# Mutating a nanobody against a peptidase C-terminal domain protein

The target was a peptidase C-terminal archaeal/bacterial domain-containing protein from an Acidobacteriota bacterium.

Target sequence: MRRLTLPLAGLLCALGAAACGSSLLSQIPTAPSSSPKTDTFAGQLTTNGGTSFSFTTVASGPVKATLTDVGGGVAIGFSLGTWDGTTCHLVMANDAAVAGAVLSGTASSAGTYCVRVYDPSPSTVTDAVSYSVNVEYPGPKT

Starting nanobody, numbered sequentially: EVQLVESGGGVVQPGGSLRLSCVASRIDFSSSSMAWYRQTPGNQRDWLATIFSTGIAFYADSVKGRFTVSRDNAKNTVYLQMNSLRPEDTALYYCRDNKTGYWGQGTLVTVSS

Co-folded model of the target and the binder:
Amino acid sequence: MRRLTLPLAGLLCALGAAACGSSLLSQIPTAPSSSPKTDTFAGQLTTNGGTSFSFTTVASGPVKATLTDVGGGVAIGFSLGTWDGTTCHLVMANDAAVAGAVLSGTASSAGTYCVRVYDPSPSTVTDAVSYSVNVEYPGPKT
Amino acid sequence: EVQLVESGGGVVQPGGSLRLSCVASRIDFSSSSMAWYRQTPGNQRDWLATIFSTGIAFYADSVKGRFTVSRDNAKNTVYLQMNSLRPEDTALYYCRDNKTGYWGQGTLVTVSS
């Protein structure tokens, strides 16, 4: 949102509202600000299964998804994509991800994205496999 | 069944340009999301760019501003325009159909003086 209408009286003066001597209006941020947020997702992956988890960025910025844990030493599918409300549309993938695998990129805009874990083709998941995923992305400023 | 054929690789000087093509043999190309990756020996494939059927595109930080992905649905073809090439761009370049997970066989790009 846009029109972040800052109090305009030059805000380099964060310690007080005391006016500063030059035009400070050009120093006021005009874009939404953000700070890194991390979401954690976990579950079990079944044979031929797949599960998506959505997250919403508030600005453009870096996105880093890490497959932090996978049970049984199994390599699984791990992907990052865009979320339309029902489907995770794939942007990038690692079809043989093990614990520690990273997918990273830059979101070009605020929006809803997703991470997905899946049993790749050919299948590697013969029993249920536990997993944990961390996603760092541009979240609301705190 | 699905066939993806990359072409356009070759030898180019640093700072040069190349355009890669990937021709897909699939009925639903116009609904498919297509991606480019590259691989150097001994390393996993690195994602470079993805273009959705809508034309929306995503880029890896290492290539943003230098590489452009595009598609021509009438020709079942996805392109990668590579500008300002650097020696570290030397790799085997693959396209991938994200719907099926299928890969092409790759086209080699060598950037050397």

All structures and binding outcomes described here were computed, not measured.

## p.Phe58Leu

The first design put leucine in place of the binder's Phe58, a CDR2 residue that rested against target Thr82 and Val91. The prediction classed p.Phe58Leu as strongly affinity-reducing. No reliable complex emerged, suggesting that a smaller, branched side chain could not replace the flat ring. The starting nanobody remained the template, the best design so far.

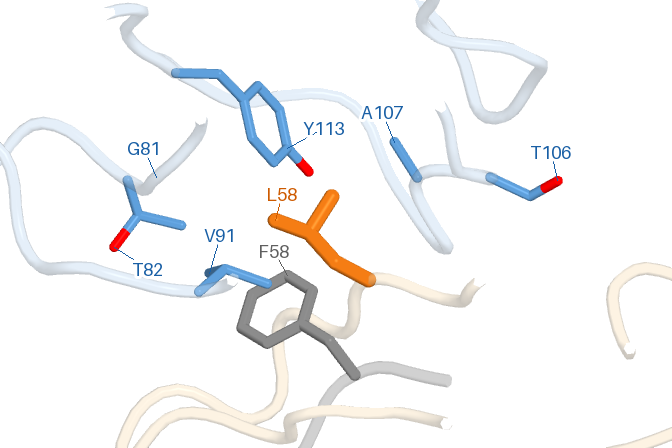
Close-up of p.Phe58Leu near target Thr82 and Val91, with the old side chain gray, the new one orange and target residues blue. Dashes in these pictures mark polar contacts in a single prediction; only those that persist from model to model count as bonds in the text.

## p.Phe58Ile

The same ring over target Thr82 and Val91 was next exchanged for isoleucine. The p.Phe58Ile variant was predicted to bind far worse than the template. It could not be placed with confidence, so hydrophobicity alone seemed insufficient here.

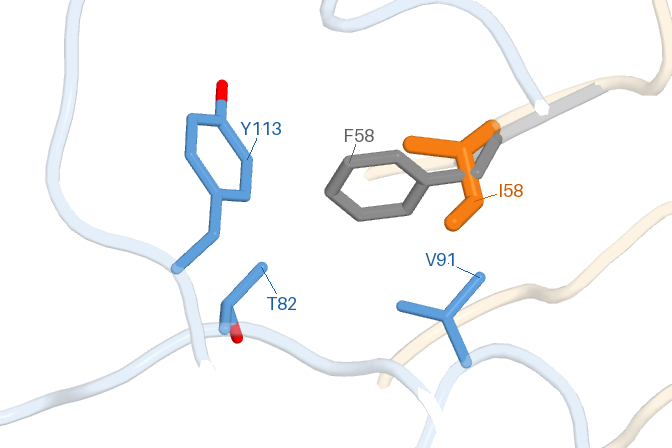
The p.Phe58Ile mutation with target Thr82, Val91 and Tyr113.

## p.Phe58Tyr

Tyrosine added a hydroxyl to the ring that touched target Thr82 and Val91. With p.Phe58Tyr, the binder was expected to bind much more tightly, and this design became the template. The pose shifted, while Tyr58 kept both partners. Retaining the ring probably preserved the packing, but no new hydrogen bond appeared to explain the gain.

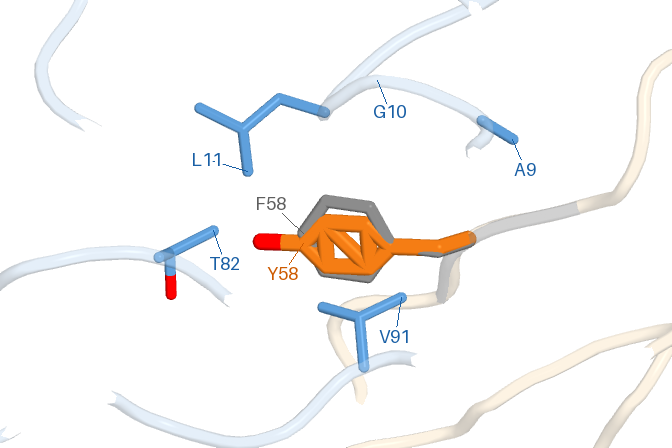
The p.Phe58Tyr mutation with target Ala9, Gly10, Leu11, Thr82 and Val91.

## p.Thr50Asp

Binder Thr50 in CDR2, changed here to aspartate, lay against target Val91 and hydrogen-bonded to its backbone. In the model, p.Thr50Asp strongly disfavored binding. No dependable pose was found, perhaps because a carboxylate is costly to strip of water beside a hydrophobic residue.

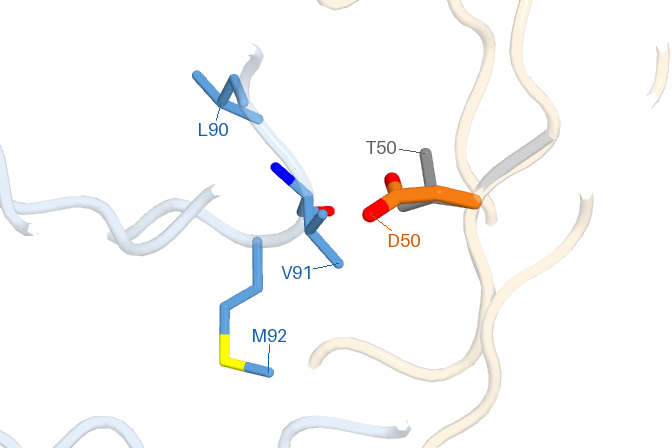
The p.Thr50Asp mutation beside target Leu90, Val91 and Met92.

## p.Phe52Tyr

This design added a hydroxyl to binder Phe52, a CDR2 ring covering target His89, Leu90 and Val91. For the modelled complex, p.Phe52Tyr was a large affinity-reducing change. The binding geometry became uncertain. The hydroxyl may have lacked room or a polar partner on this stretch of strand.

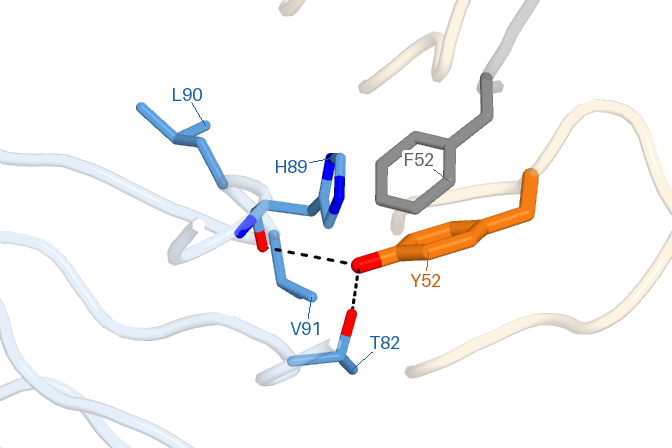
The p.Phe52Tyr mutation with target Thr82, His89, Leu90 and Val91.

## p.Asn98Tyr

In CDR3, tyrosine replaced binder Asn98, which leaned on target Leu90. The computed verdict on p.Asn98Tyr was a steep loss of affinity. The nanobody found no convincing placement, possibly because the ring was too bulky for the space asparagine had occupied.

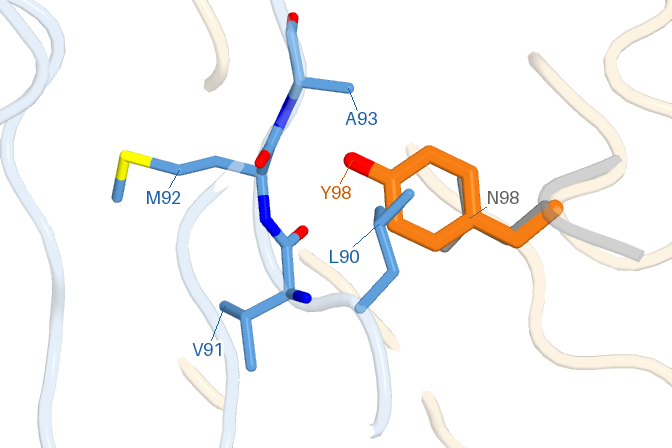
The p.Asn98Tyr mutation alongside target Leu90 through Ala93.

## p.Thr50Arg

Arginine was then tried at binder Thr50, which touched target Val91 and bonded to its backbone. The p.Thr50Arg variant was predicted to bind much worse. No trustworthy complex resulted. Since both charges had fared poorly, the site probably needed a small, neutral hydrogen-bonding group.

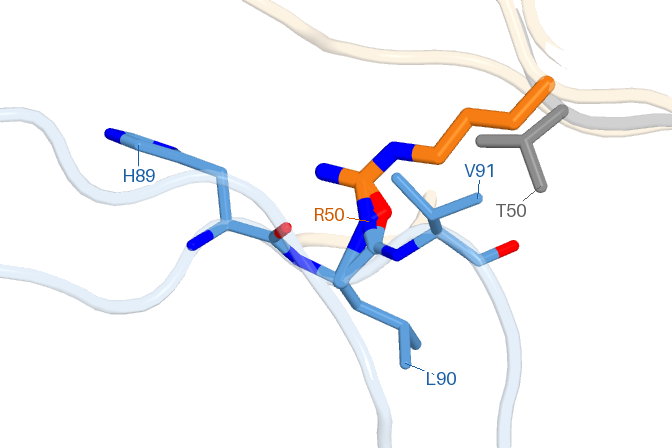
The p.Thr50Arg mutation near target His89, Leu90 and Val91.

## p.Ala57Lys

Lysine replaced binder Ala57, a CDR2 residue with no persistent target contact. With p.Ala57Lys, the binder was expected to bind more tightly, and the mutation joined Tyr58 in the template. The pose moved, yet Lys57 made no lasting contact either. The contacts did not explain the gain, which may have been indirect.

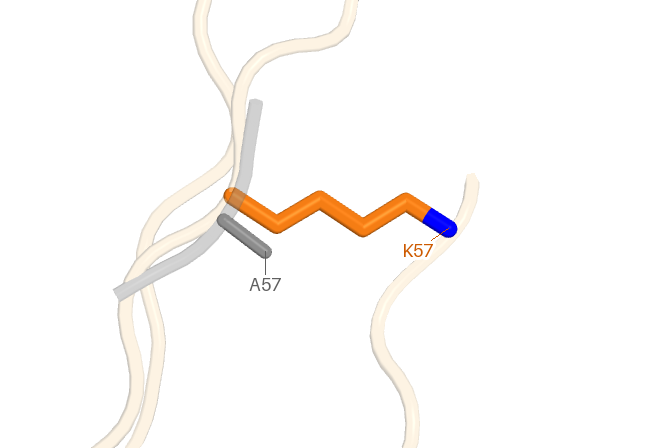
The p.Ala57Lys mutation, with no target residue close enough to draw.

## p.Gly101Asp

Binder Gly101 in CDR3, which only grazed target Asp95, became aspartate. At this edge of the binding region, p.Gly101Asp was predicted to weigh heavily against binding. No well-defined pose remained. The new carboxylate may have repelled Asp95, or the loop may have needed glycine's flexibility.

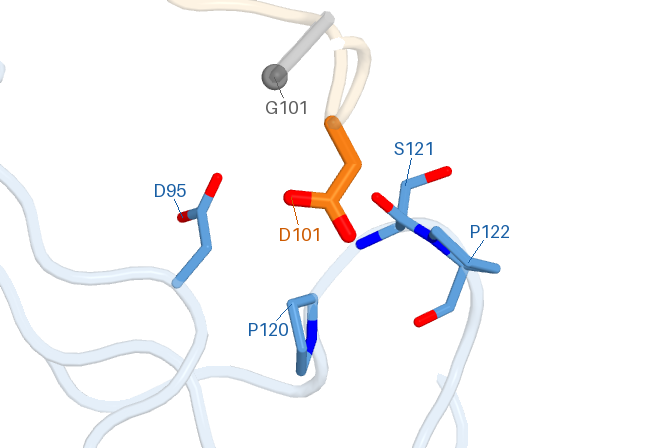
The p.Gly101Asp mutation with target Asp95, Pro120, Ser121 and Pro122.

## p.Arg96His

Histidine replaced binder Arg96, the CDR3 residue that formed a salt bridge with target Asp95. For the computed complex, p.Arg96His was a sharply affinity-reducing change. The binder could not be positioned reliably. Histidine, shorter and mostly uncharged at neutral pH, probably could not maintain the bridge.

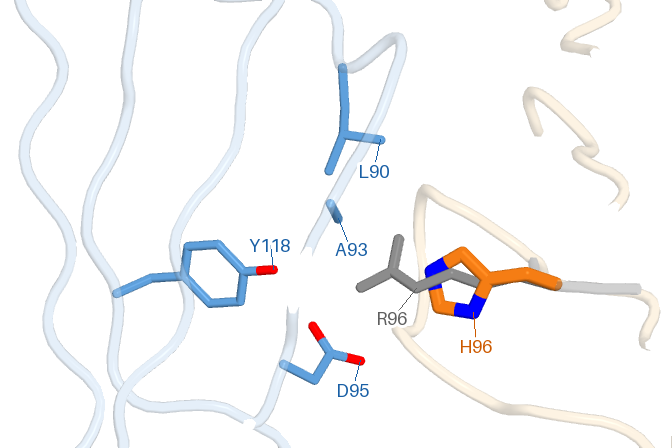
The p.Arg96His mutation with target Leu90, Ala93, Asp95 and Tyr118.

## p.Arg96Asp

Aspartate reversed the charge of binder Arg96, opposite target Asp95. The prediction marked p.Arg96Asp as strongly affinity-reducing. No credible arrangement emerged, consistent with an attractive ion pair turning into two repelling carboxylates.

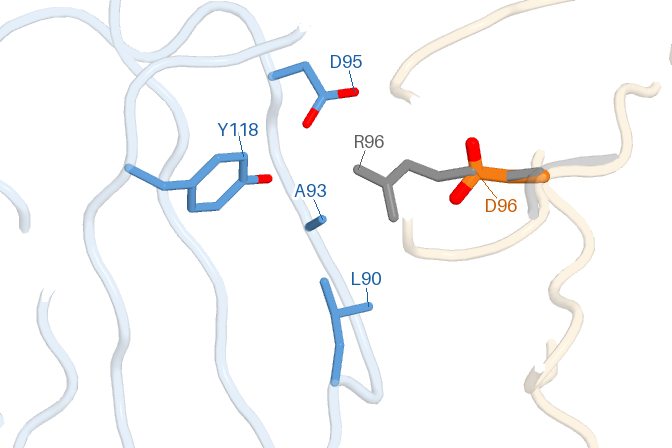
The p.Arg96Asp mutation near target Leu90, Ala93, Asp95 and Tyr118.

## p.Tyr58Glu

Glutamate replaced the template's Tyr58, which lay over target Thr82 and Val91. The p.Tyr58Glu variant was modelled as binding far worse. Its placement was uncertain, as with leucine and isoleucine, again pointing to a need for an aromatic ring.

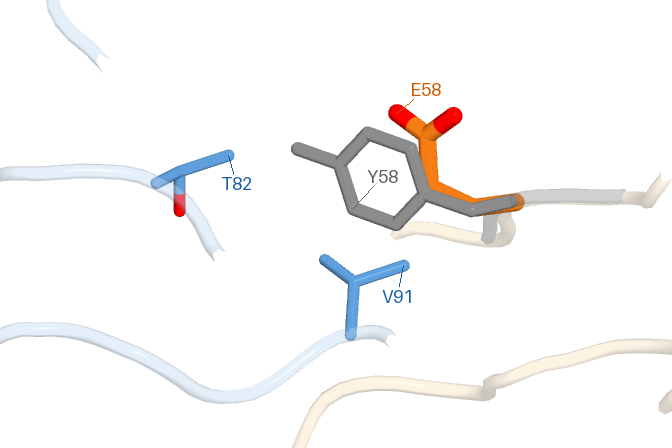
The p.Tyr58Glu mutation beside target Thr82 and Val91.

## p.Arg96Lys

Lysine kept the positive charge with which binder Arg96 engaged target Asp95. With p.Arg96Lys, the binder was expected to bind much less tightly. No reliable pose was obtained, so charge alone appeared insufficient. All the substitutions tried here lacked arginine's reach and its flat guanidinium group, which can engage both oxygens of a carboxylate.

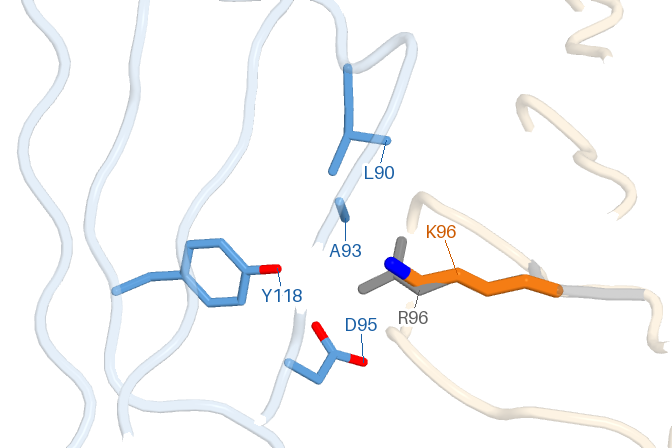
The p.Arg96Lys mutation among target Leu90, Ala93, Asp95 and Tyr118.

## p.Lys57Thr

The template's Lys57, which had no stable partner on the target, became threonine. In the model, p.Lys57Thr had a roughly neutral influence on binding, and the template kept lysine. Thr57 likewise formed no lasting contact. The earlier gain over alanine therefore probably did not depend on positive charge.

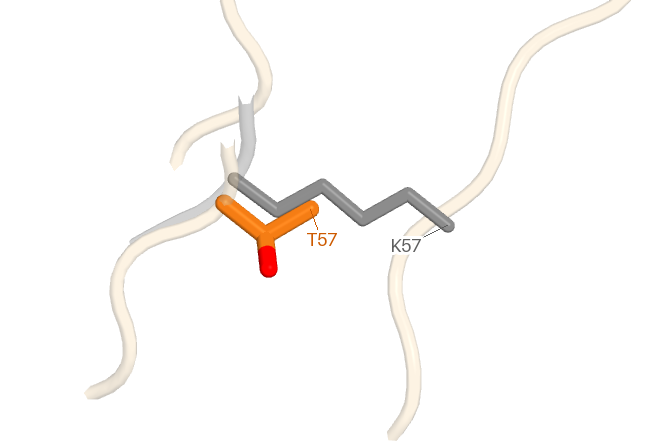
The p.Lys57Thr mutation, with no target residue near enough to show.

## p.Ser33Leu

Leucine replaced binder Ser33 in CDR1, which just brushed target Leu90. For the modelled complex, p.Ser33Leu was an affinity-enhancing change, and it was carried forward. Leu33 settled against target His89. Elsewhere, binder Gln44 gained hydrogen bonds to target Asn94 and the Ala96 backbone, and binder Asn98 gained one to the backbone of target Val91. The bond between binder Asp61 and target Thr106 was lost. The larger side chain may have filled a gap, although the rearranged hydrogen bonds could also have contributed.

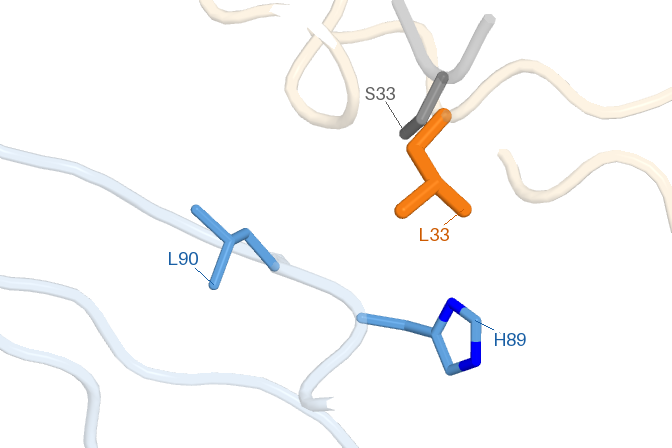
The p.Ser33Leu mutation beside target His89 and Leu90.

## p.Ser33Leu/p.Ala57Lys/p.Phe58Tyr

The best design overall carried p.Ser33Leu/p.Ala57Lys/p.Phe58Tyr. It was predicted to bind far better than the starting nanobody, with a confidently modelled interface.

Final sequence: EVQLVESGGGVVQPGGSLRLSCVASRIDFSSSLMAWYRQTPGNQRDWLATIFSTGIKYYADSVKGRFTVSRDNAKNTVYLQMNSLRPEDTALYYCRDNKTGYWGQGTLVTVSS

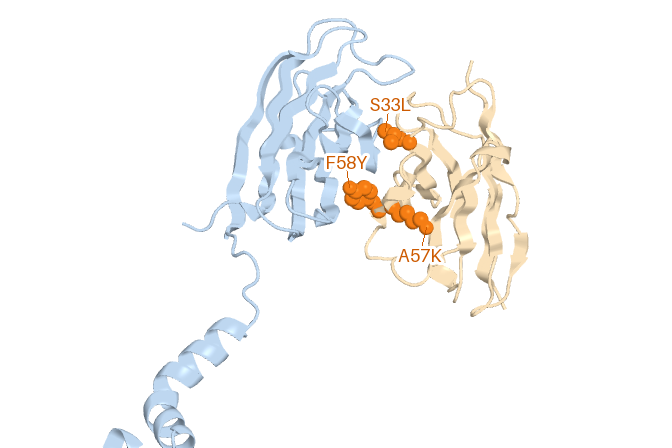
The whole final complex, with the target pale blue, the binder pale orange and the mutated side chains as orange spheres.

## What the predictions favored

The predictions favored a binder that gripped the target strand from His89 to Asn94 by both its side chains and its backbone. Binder Leu33 and Phe52 covered target His89, while binder Trp47, Thr50, Phe52 and Tyr58 gathered around target Val91. Binder Tyr37, Trp47, Thr50 and Asn98 hydrogen-bonded to the strand's backbone. In the adjoining loop, target Asp95 formed a salt bridge with binder Arg96 and a hydrogen bond with binder Trp103, and binder Gln44 reached target Asn94 and Ala96. The framework contacts at binder positions 37, 44, 47 and 103 were not tested by mutation.

On the binder, the preferred side chains were an aromatic ring at 58, best as tyrosine, along with phenylalanine at 52, leucine at 33 and specifically arginine at 96. Compact, neutral threonine and asparagine suited 50 and 98, and lysine and threonine served about equally at 57. The predictions argued against nonaromatic residues at 58, either charge at 50, an added hydroxyl at 52, a bulky ring at 98, aspartate at 101, and even a conservative replacement of Arg96.